The target, a DUF3997 domain-containing protein from Flavobacteriaceae: MALLTILTLNSCFVFDNDSDKIIGNYEVSWIDTPKTRAVCERFSSTGCSVLVSEYVYAVGHNSEFIIVKQHPTSGFENNYEIDTTKTNYFILDIREESKVIGPMTRLDFDKKVLELNISNIAFDQIYPKNL

The starting design, a 74-residue minibinder: VSESDLYNHVAFKLFVAGKIFIFKLRFPLETSDEDILESVRNIAEEQARLEDPDAPARVLHIYKGEKQLEYLPR

Here is the predicted structure of the unmutated complex.
């Protein structure tokens, strides 16, 4: 009887301030500051598996694919140096298994986009917003 | 007063078997930092056993809100 009330409230609250949904179980997630943004696949109410590590700065999607731009980092496993002069491109095939294609140069990404016929996906989730 | 103000919000990364996981948890405000860290250790160890029972779990960061907690292995 009381169990139903608990479940509905928790789902809305959990996602407000520490992640942005992309589609389904895929999200842009961070721990400490927005600089640590990663693309993550949720597997439980508390956990997700990182598919593209920080520093993700743009994503877009349709029902079958997610496209991602990432600045590479250097240093140890923590948030160190962000190389904003470089962009790695990724394509996530989300149809049945989360397959990560990348890192790619812009040229290789453009070729893969044509091959997959997904030229109509735009990078419409951008971080930080319009700086 | 929002519902999020009723909890300590904790997040951490787990590195195991070449994979990275992010966990986000909520604890009652009265929960001690020691009890939070024990729960983090238990969650990390459970997930690591699922990925590779022979691989050690490495917790990269633990945050309570904006405050980083010190993780002491074992």
């Amino acid at each position: 009887m009381a169990l139903l009330t608990i479940l509905t409230l928790n789902s809305c609250f959990v996602f407000d301030n520490d992640s942005d949904k992309i589609i389904g179980n895929y999200e842009v997630s961070w721990i400490d500051t927005p600089k640590t943004r990663a693309v993550c696949e949720r597997f439980s109410s508390t956990g997700c598996s990182v598919l593209v590590s920080e520093y993700v700065y743009a994503v877009g999607h349709n029902s079958e694919f997610i496209i991602v731009k990432q600045h590479p980092t250097s240093g140890f496993e923590n948030n160190y140096e962000i190389d904003t002069t470089k962009t790695n491109y990724f394509i996530l095939d989300i149809r049945e298994e989360s397959k990560v294609i990348g890192p790619m140069t812009r040229l290789d990404f453009d070729k893969k986009v044509l091959e997959l016929n997904i030229s109509n996906i735009a990078f419409d989730q951008i971080y930080p917003k319009n700086l | 007063v929002s519902e999020s103000d009723l909890y300590n919000h904790v997040a951490f990364k787990l590195f195991v078997a070449g994979k990275i996981f992010i966990f986000k948890l909520r604890f009652p405000l009265e929960t001690s930092d020691e009890d939070i860290l024990e729960s983090v250790r238990n969650i990390a160890e459970e997930q690591a056993r699922l990925e590779d029972p022979d691989a050690p779990a490495r917790v990269l960061h633990i945050y309570k809100g904006e405050k980083q907690l010190e993780y002491l292995p074992r």

The binder's second strand pairs with the target, making backbone hydrogen bonds from Ile20, Ile22 and Lys24 to target Val50, Cys48 and Thr46. Nearby, the target offers hydrophobic Ile31 and Phe43 and acidic Asp18, Glu54 and Glu77. All structures and binding outcomes here come from computation, not experiment. Each trial mutates the best design so far, which is replaced only when predicted binding improves.

What does Glu3→Val + Tyr63→Asp do? Predicted affinity falls. Tyr63, on the third strand, rests against target Ile31 and Asp32. In a different binding pose, Asp63 instead meets target Phe13 and hydrogen-bonds to the backbone of Val14. A carboxylate probably suits the original hydrophobic and acidic neighbours poorly. Loop position 3 has no lasting contact either way.

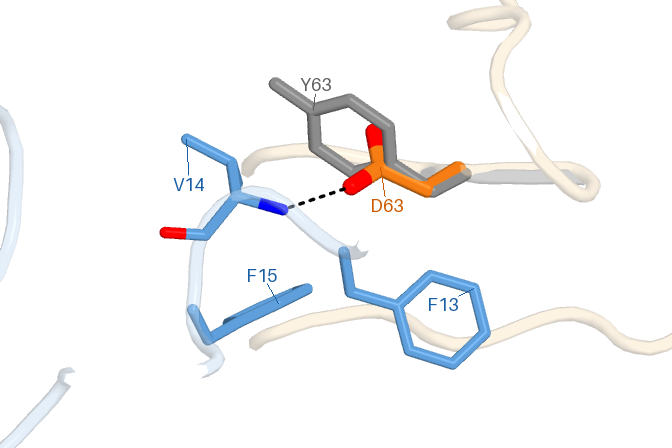
Tyr63→Asp, with the old side chain in gray laid onto the new pose, the new one in orange, and target Phe13, Val14 and Phe15 in blue. Only one of the repeated predictions is pictured each time, with dashes for its possible hydrogen bonds; the discussion ignores those that don't recur across predictions.

How does His9→Val + Lys24→Phe fare? It is expected to be a weaker binder. Phe24 keeps the backbone pairing and touches target Phe15, Asp18 and Trp30. It gives up lysine's salt bridge to Asp18 and hydrogen bonds to target Ser29 and the Asp18 and Trp30 backbones, a polar network that a ring probably cannot compensate for. Binder Val9 only grazes Asp18.

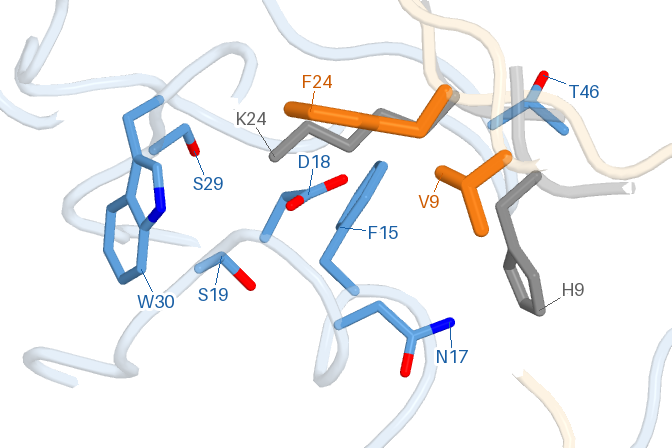
Lys24→Phe and His9→Val near target Phe15, Asp18, Ser29 and Trp30.

What about Ser4→Glu + Tyr63→His? Predicted binding is essentially unchanged, so neither mutation is kept. His63 holds on to target Ile31 but not Asp32, and binder Ile22 also reaches Ile31. Glu4, at a previously uninvolved loop position, touches target Val14 and hydrogen-bonds to Asn17. The gains and the loss may cancel.

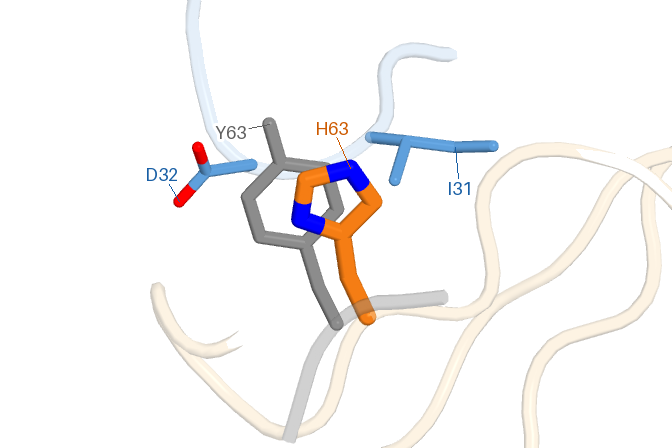
Tyr63→His beside target Ile31 and Asp32.

What follows from Phe21→Lys + Phe23→Val + Tyr63→Phe? The design is far less likely to bind, by the model, and cannot be placed reliably on the target. Binder Phe21 and Phe23 normally both meet target Phe43, and touch Ser49 and Gly47 respectively. Dismantling this aromatic cluster seems a likelier cause than removing Tyr63's hydroxyl, though the trial cannot separate them.

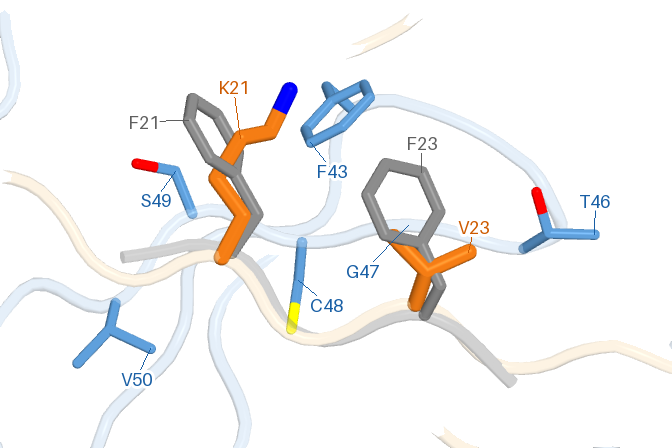
Phe21→Lys and Phe23→Val, laid onto the earlier pose, near target Phe43, Gly47 and Ser49.

How does the binder respond to Ser4→Tyr + Ile22→His? Predicted binding is reduced. Ile22 lies against target Cys40 and Val50, whereas His22 hydrogen-bonds to target Asp18 in another pose, its backbone pairing with Thr46 instead of Cys48. The polar ring probably fits the hydrophobic spot badly. Position 4 makes no persistent contact before or after.

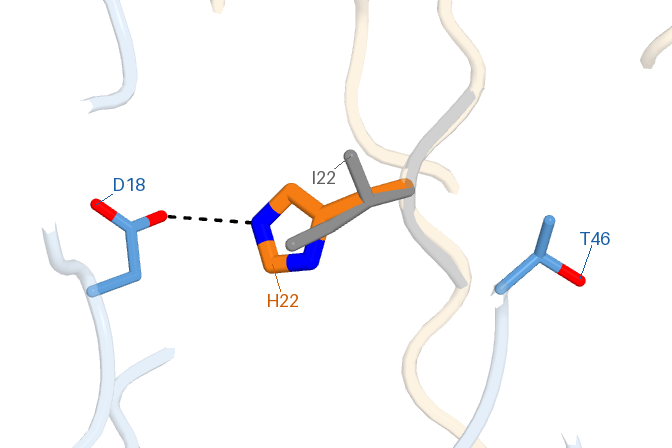
Ile22→His in the new pose, with target Asp18 and Thr46.

What happens with Ala11→Tyr + Leu25→Ala + Arg26→Leu? Predicted affinity falls sharply. On the first strand, Tyr11 retains target Ile31 and adds a hydrogen bond to Asp18. On the second, Leu26 gains target Val14, but Ala25 loses leucine's contact with Thr46. The pose shifts, and binder Ile22 trades target Cys40 for Ile31. The new contacts may come at the cost of a well-seated strand.

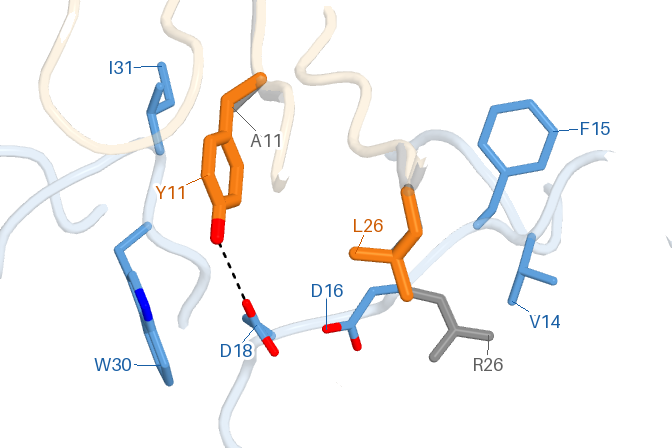
Ala11→Tyr and Arg26→Leu in the new pose, near target Val14, Asp18 and Ile31.

What does Asp33→Glu + Leu50→Lys + Leu69→Tyr do? Predicted affinity rises, and all three mutations are carried forward. Leu69, on the fourth strand, has no regular partner, but Tyr69 lies against target Glu77 and Asn78 and hydrogen-bonds to Glu77. Binder Leu60 loses Glu77, while Ile22 gains target Ile31. Helix positions 33 and 50 stay out of the interface, making tyrosine's ring and hydroxyl the likeliest, though unisolated, contributors.

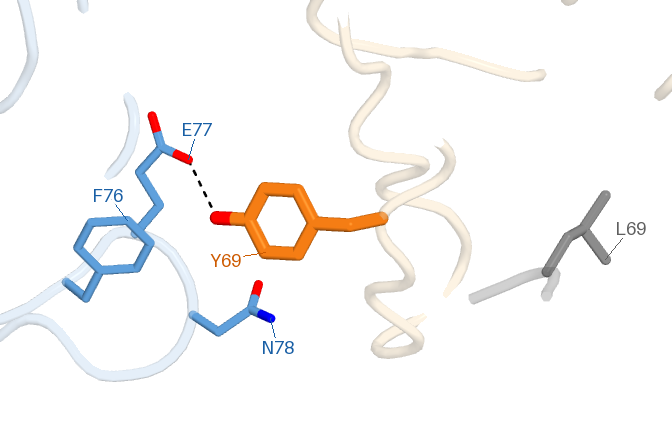
Leu69→Tyr in the new pose, beside target Phe76, Glu77 and Asn78.

How does Phe21→Tyr + Phe23→Ala + Lys64→Arg fare? It is expected to be a much weaker binder, with no dependable placement. Alanine probably cannot replace the Phe23 ring against target Phe43. The extra hydroxyl at position 21 may matter too, whereas the binder's loop residue Lys64 only skims target Phe13 to begin with.

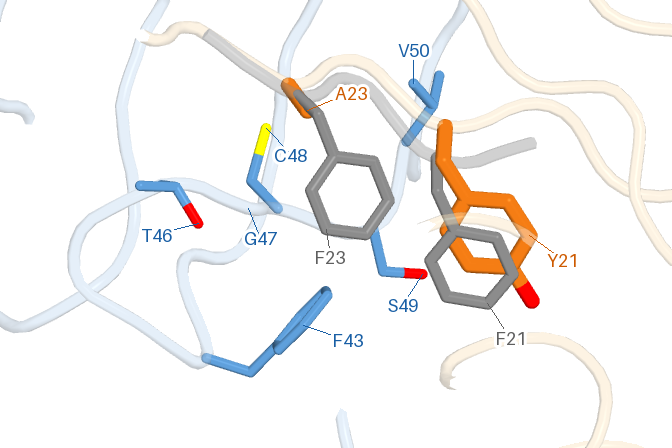
Phe21→Tyr and Phe23→Ala, laid onto the earlier pose, near target Phe43, Gly47 and Ser49.

What about Ile62→Phe + Glu70→Phe? Predicted binding is improved, and this becomes the best design so far. Ile62, on the third strand, touches target Ile31, while Phe62 spans both Ile31 and Asp32. Binder Leu60 also picks up target Asn78. Position 70 has no settled contact either way, so the broader coverage at 62 is the more plausible explanation.

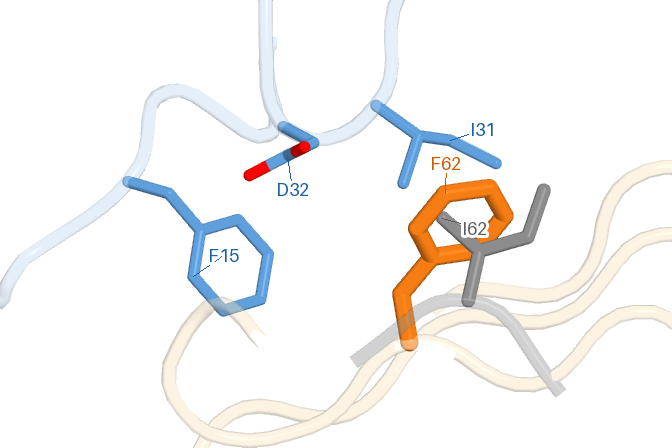
Ile62→Phe beside target Phe15, Ile31 and Asp32.

What comes of Phe23→Asn + Lys24→Tyr? The model finds binding far less likely and leaves the pose uncertain. The mutations remove both the ring lying against target Phe43, Thr46 and Gly47 and the amine bonding to target Ser29 and the Asp18 and Trp30 backbones. Either loss could unsettle the paired strand.

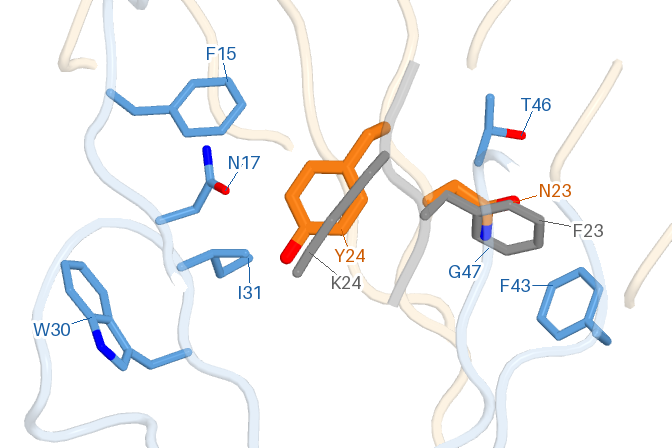
Phe23→Asn and Lys24→Tyr near target Trp30, Phe43, Thr46 and Gly47.

What is the effect of Phe15→Met + Arg58→Lys + Tyr69→Arg? Predicted affinity falls. All three original residues meet target Glu77. Lys58 preserves the salt bridge, but Met15 and Arg69 disengage, suggesting that this loop favors rings over additional positive charge. As the pose shifts, binder Lys13 and Phe62 lose target Ile31, although Tyr63 regains it.

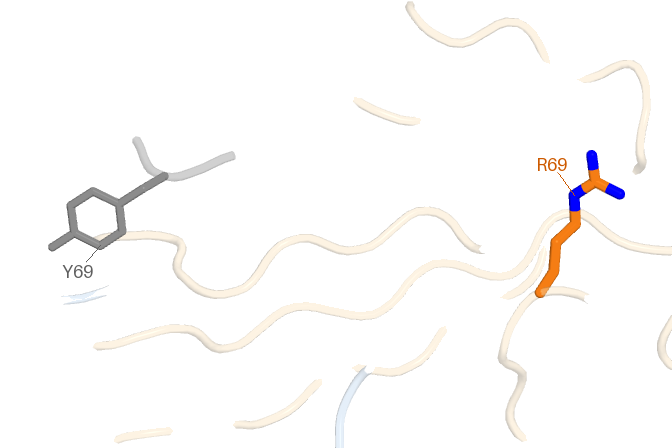
Tyr69→Arg in the new pose, with no target residue close enough to draw.

How does Val10→Met + Ile20→Phe turn out? Predicted binding is greatly reduced. Phe20 keeps isoleucine's backbone bond and side-chain contact with target Val50, and Met10 loses only a glancing touch on target Asn17, so local contacts explain little. The added bulk may drive the accompanying shift, which separates binder Lys13, Phe15 and Leu60 from target Ile31, Glu77 and Asn78 respectively.

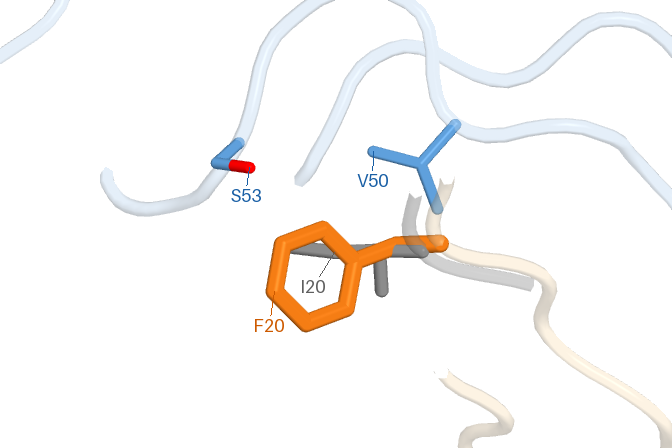
Ile20→Phe beside target Val50 and Ser53.

What happens with Ile22→Val + Leu60→Tyr? A much weaker binder is expected. Ile22 reaches target Ile31, Cys40, Cys48 and Val50, but valine, one carbon smaller, retains only Cys48. Tyr60 touches target Glu77 and hydrogen-bonds to Asn78, while binder Tyr69 loses its bond to Glu77. An underfilled pocket and competition at the loop could both contribute.

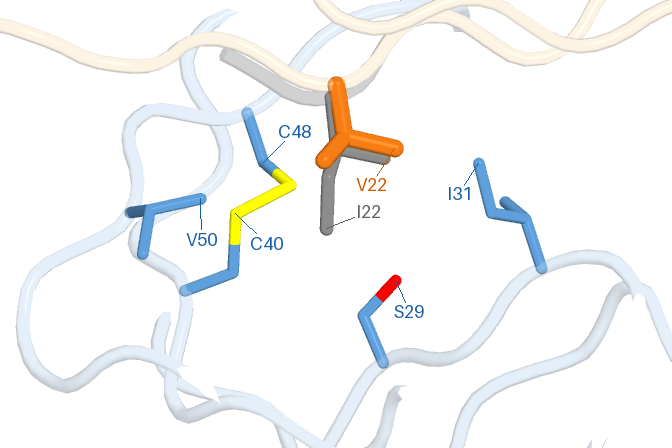
Ile22→Val among target Ile31, Cys40, Cys48 and Val50.

What does Phe12→Trp + Ile22→Thr + Gly65→Ala do? Predicted affinity falls steeply, and no trustworthy pose emerges. Threonine is smaller and more polar than isoleucine, probably a poor match for the same hydrophobic pocket. Binder Phe12 and Gly65 only brush the target, though enlarging them could disturb the binder's fold.

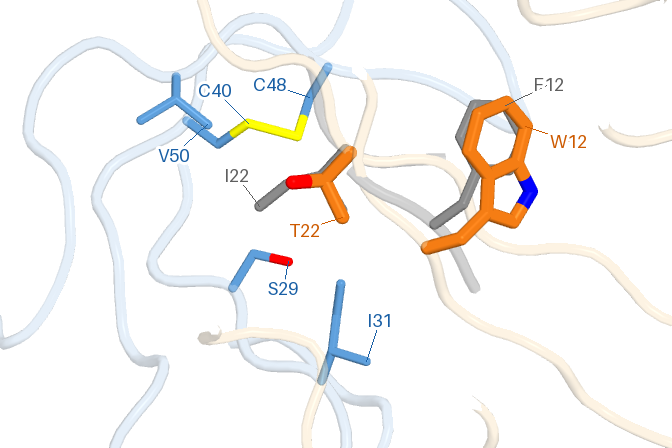
Ile22→Thr and Phe12→Trp, laid onto the earlier pose, near target Ile31, Cys40, Cys48 and Val50.

What about Ala11→Glu + Gln47→Glu + Leu60→Val? Binding is much less likely, by the model, and the arrangement is unresolved. Beforehand, Ala11 meets target Ile31, the helix residue Gln47 meets target Phe43, and Leu60 meets target Asn78. Placing carboxylates against hydrophobic residues on an already acidic surface is plausibly costly, but no mutation can be singled out.

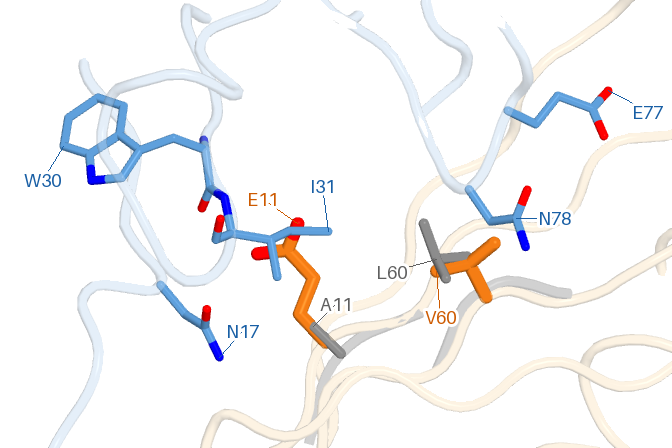
Ala11→Glu and Leu60→Val, laid onto the earlier pose, near target Ile31, Glu77 and Asn78.

How does Ile22→Ser + Gly65→Asp + Tyr69→Arg fare? Predicted binding is sharply reduced. In a different pose, Ser22 leaves the pocket and pairs with target Thr46 instead of Cys48. Arg69 loses tyrosine's hold on target Glu77 and Asn78, and Asp65 finds no stable partner. Weakening both pocket and loop probably lets the strand slip out of register.

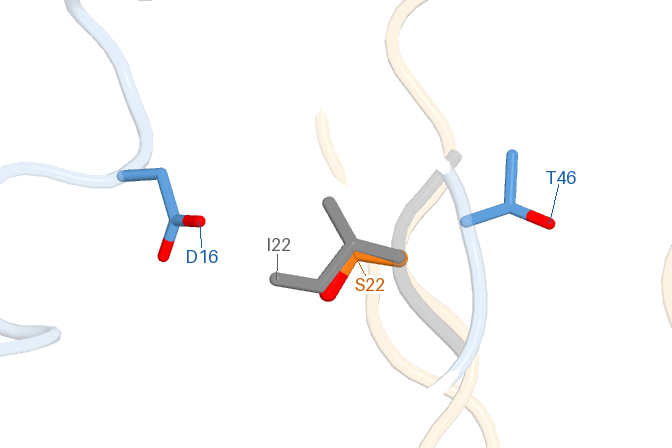
Ile22→Ser in the new pose, with target Asp16 and Thr46.

The best design overall carries Asp33→Glu + Leu50→Lys + Ile62→Phe + Leu69→Tyr + Glu70→Phe. Its interface is confidently modelled, and it is expected to be a much stronger binder than the start: VSESDLYNHVAFKLFVAGKIFIFKLRFPLETSEEDILESVRNIAEEQARKEDPDAPARVLHFYKGEKQYFYLPR

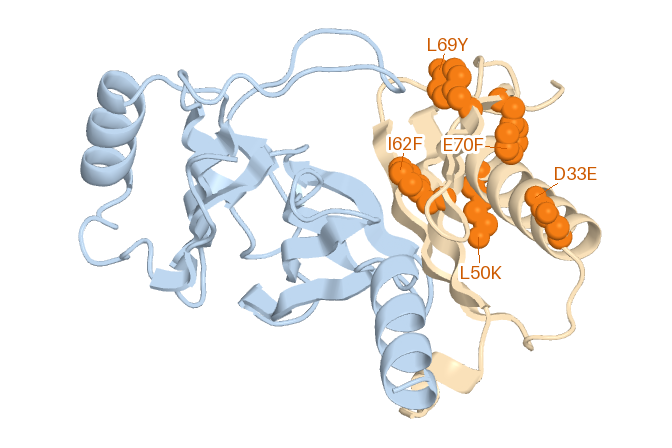
The final complex, with the target pale blue, the binder pale orange and the mutated side chains as orange spheres.

The predictions favor a binder whose second strand stays paired with target Thr46, Cys48 and Val50. Along that strand, they favor isoleucine at 20, isoleucine filling the hydrophobic pocket at 22, phenylalanines at 21 and 23 against target Phe43, and lysine donating hydrogen bonds at 24. Around it, the preferred design puts small Ala11 and aromatic Phe62 against target Ile31, pairs positive Lys13 and Arg58 with target Glu54 and Glu77, and brings the Phe15 and Tyr69 rings to the target's Glu77 loop.

Because mutations come in groups, these individual preferences are inferences. The predictions argue against smaller or polar residues at 22, removing the rings at 23 or 69, aromatic residues at 20 or 24, and acidic side chains facing target Ile31 or Phe43.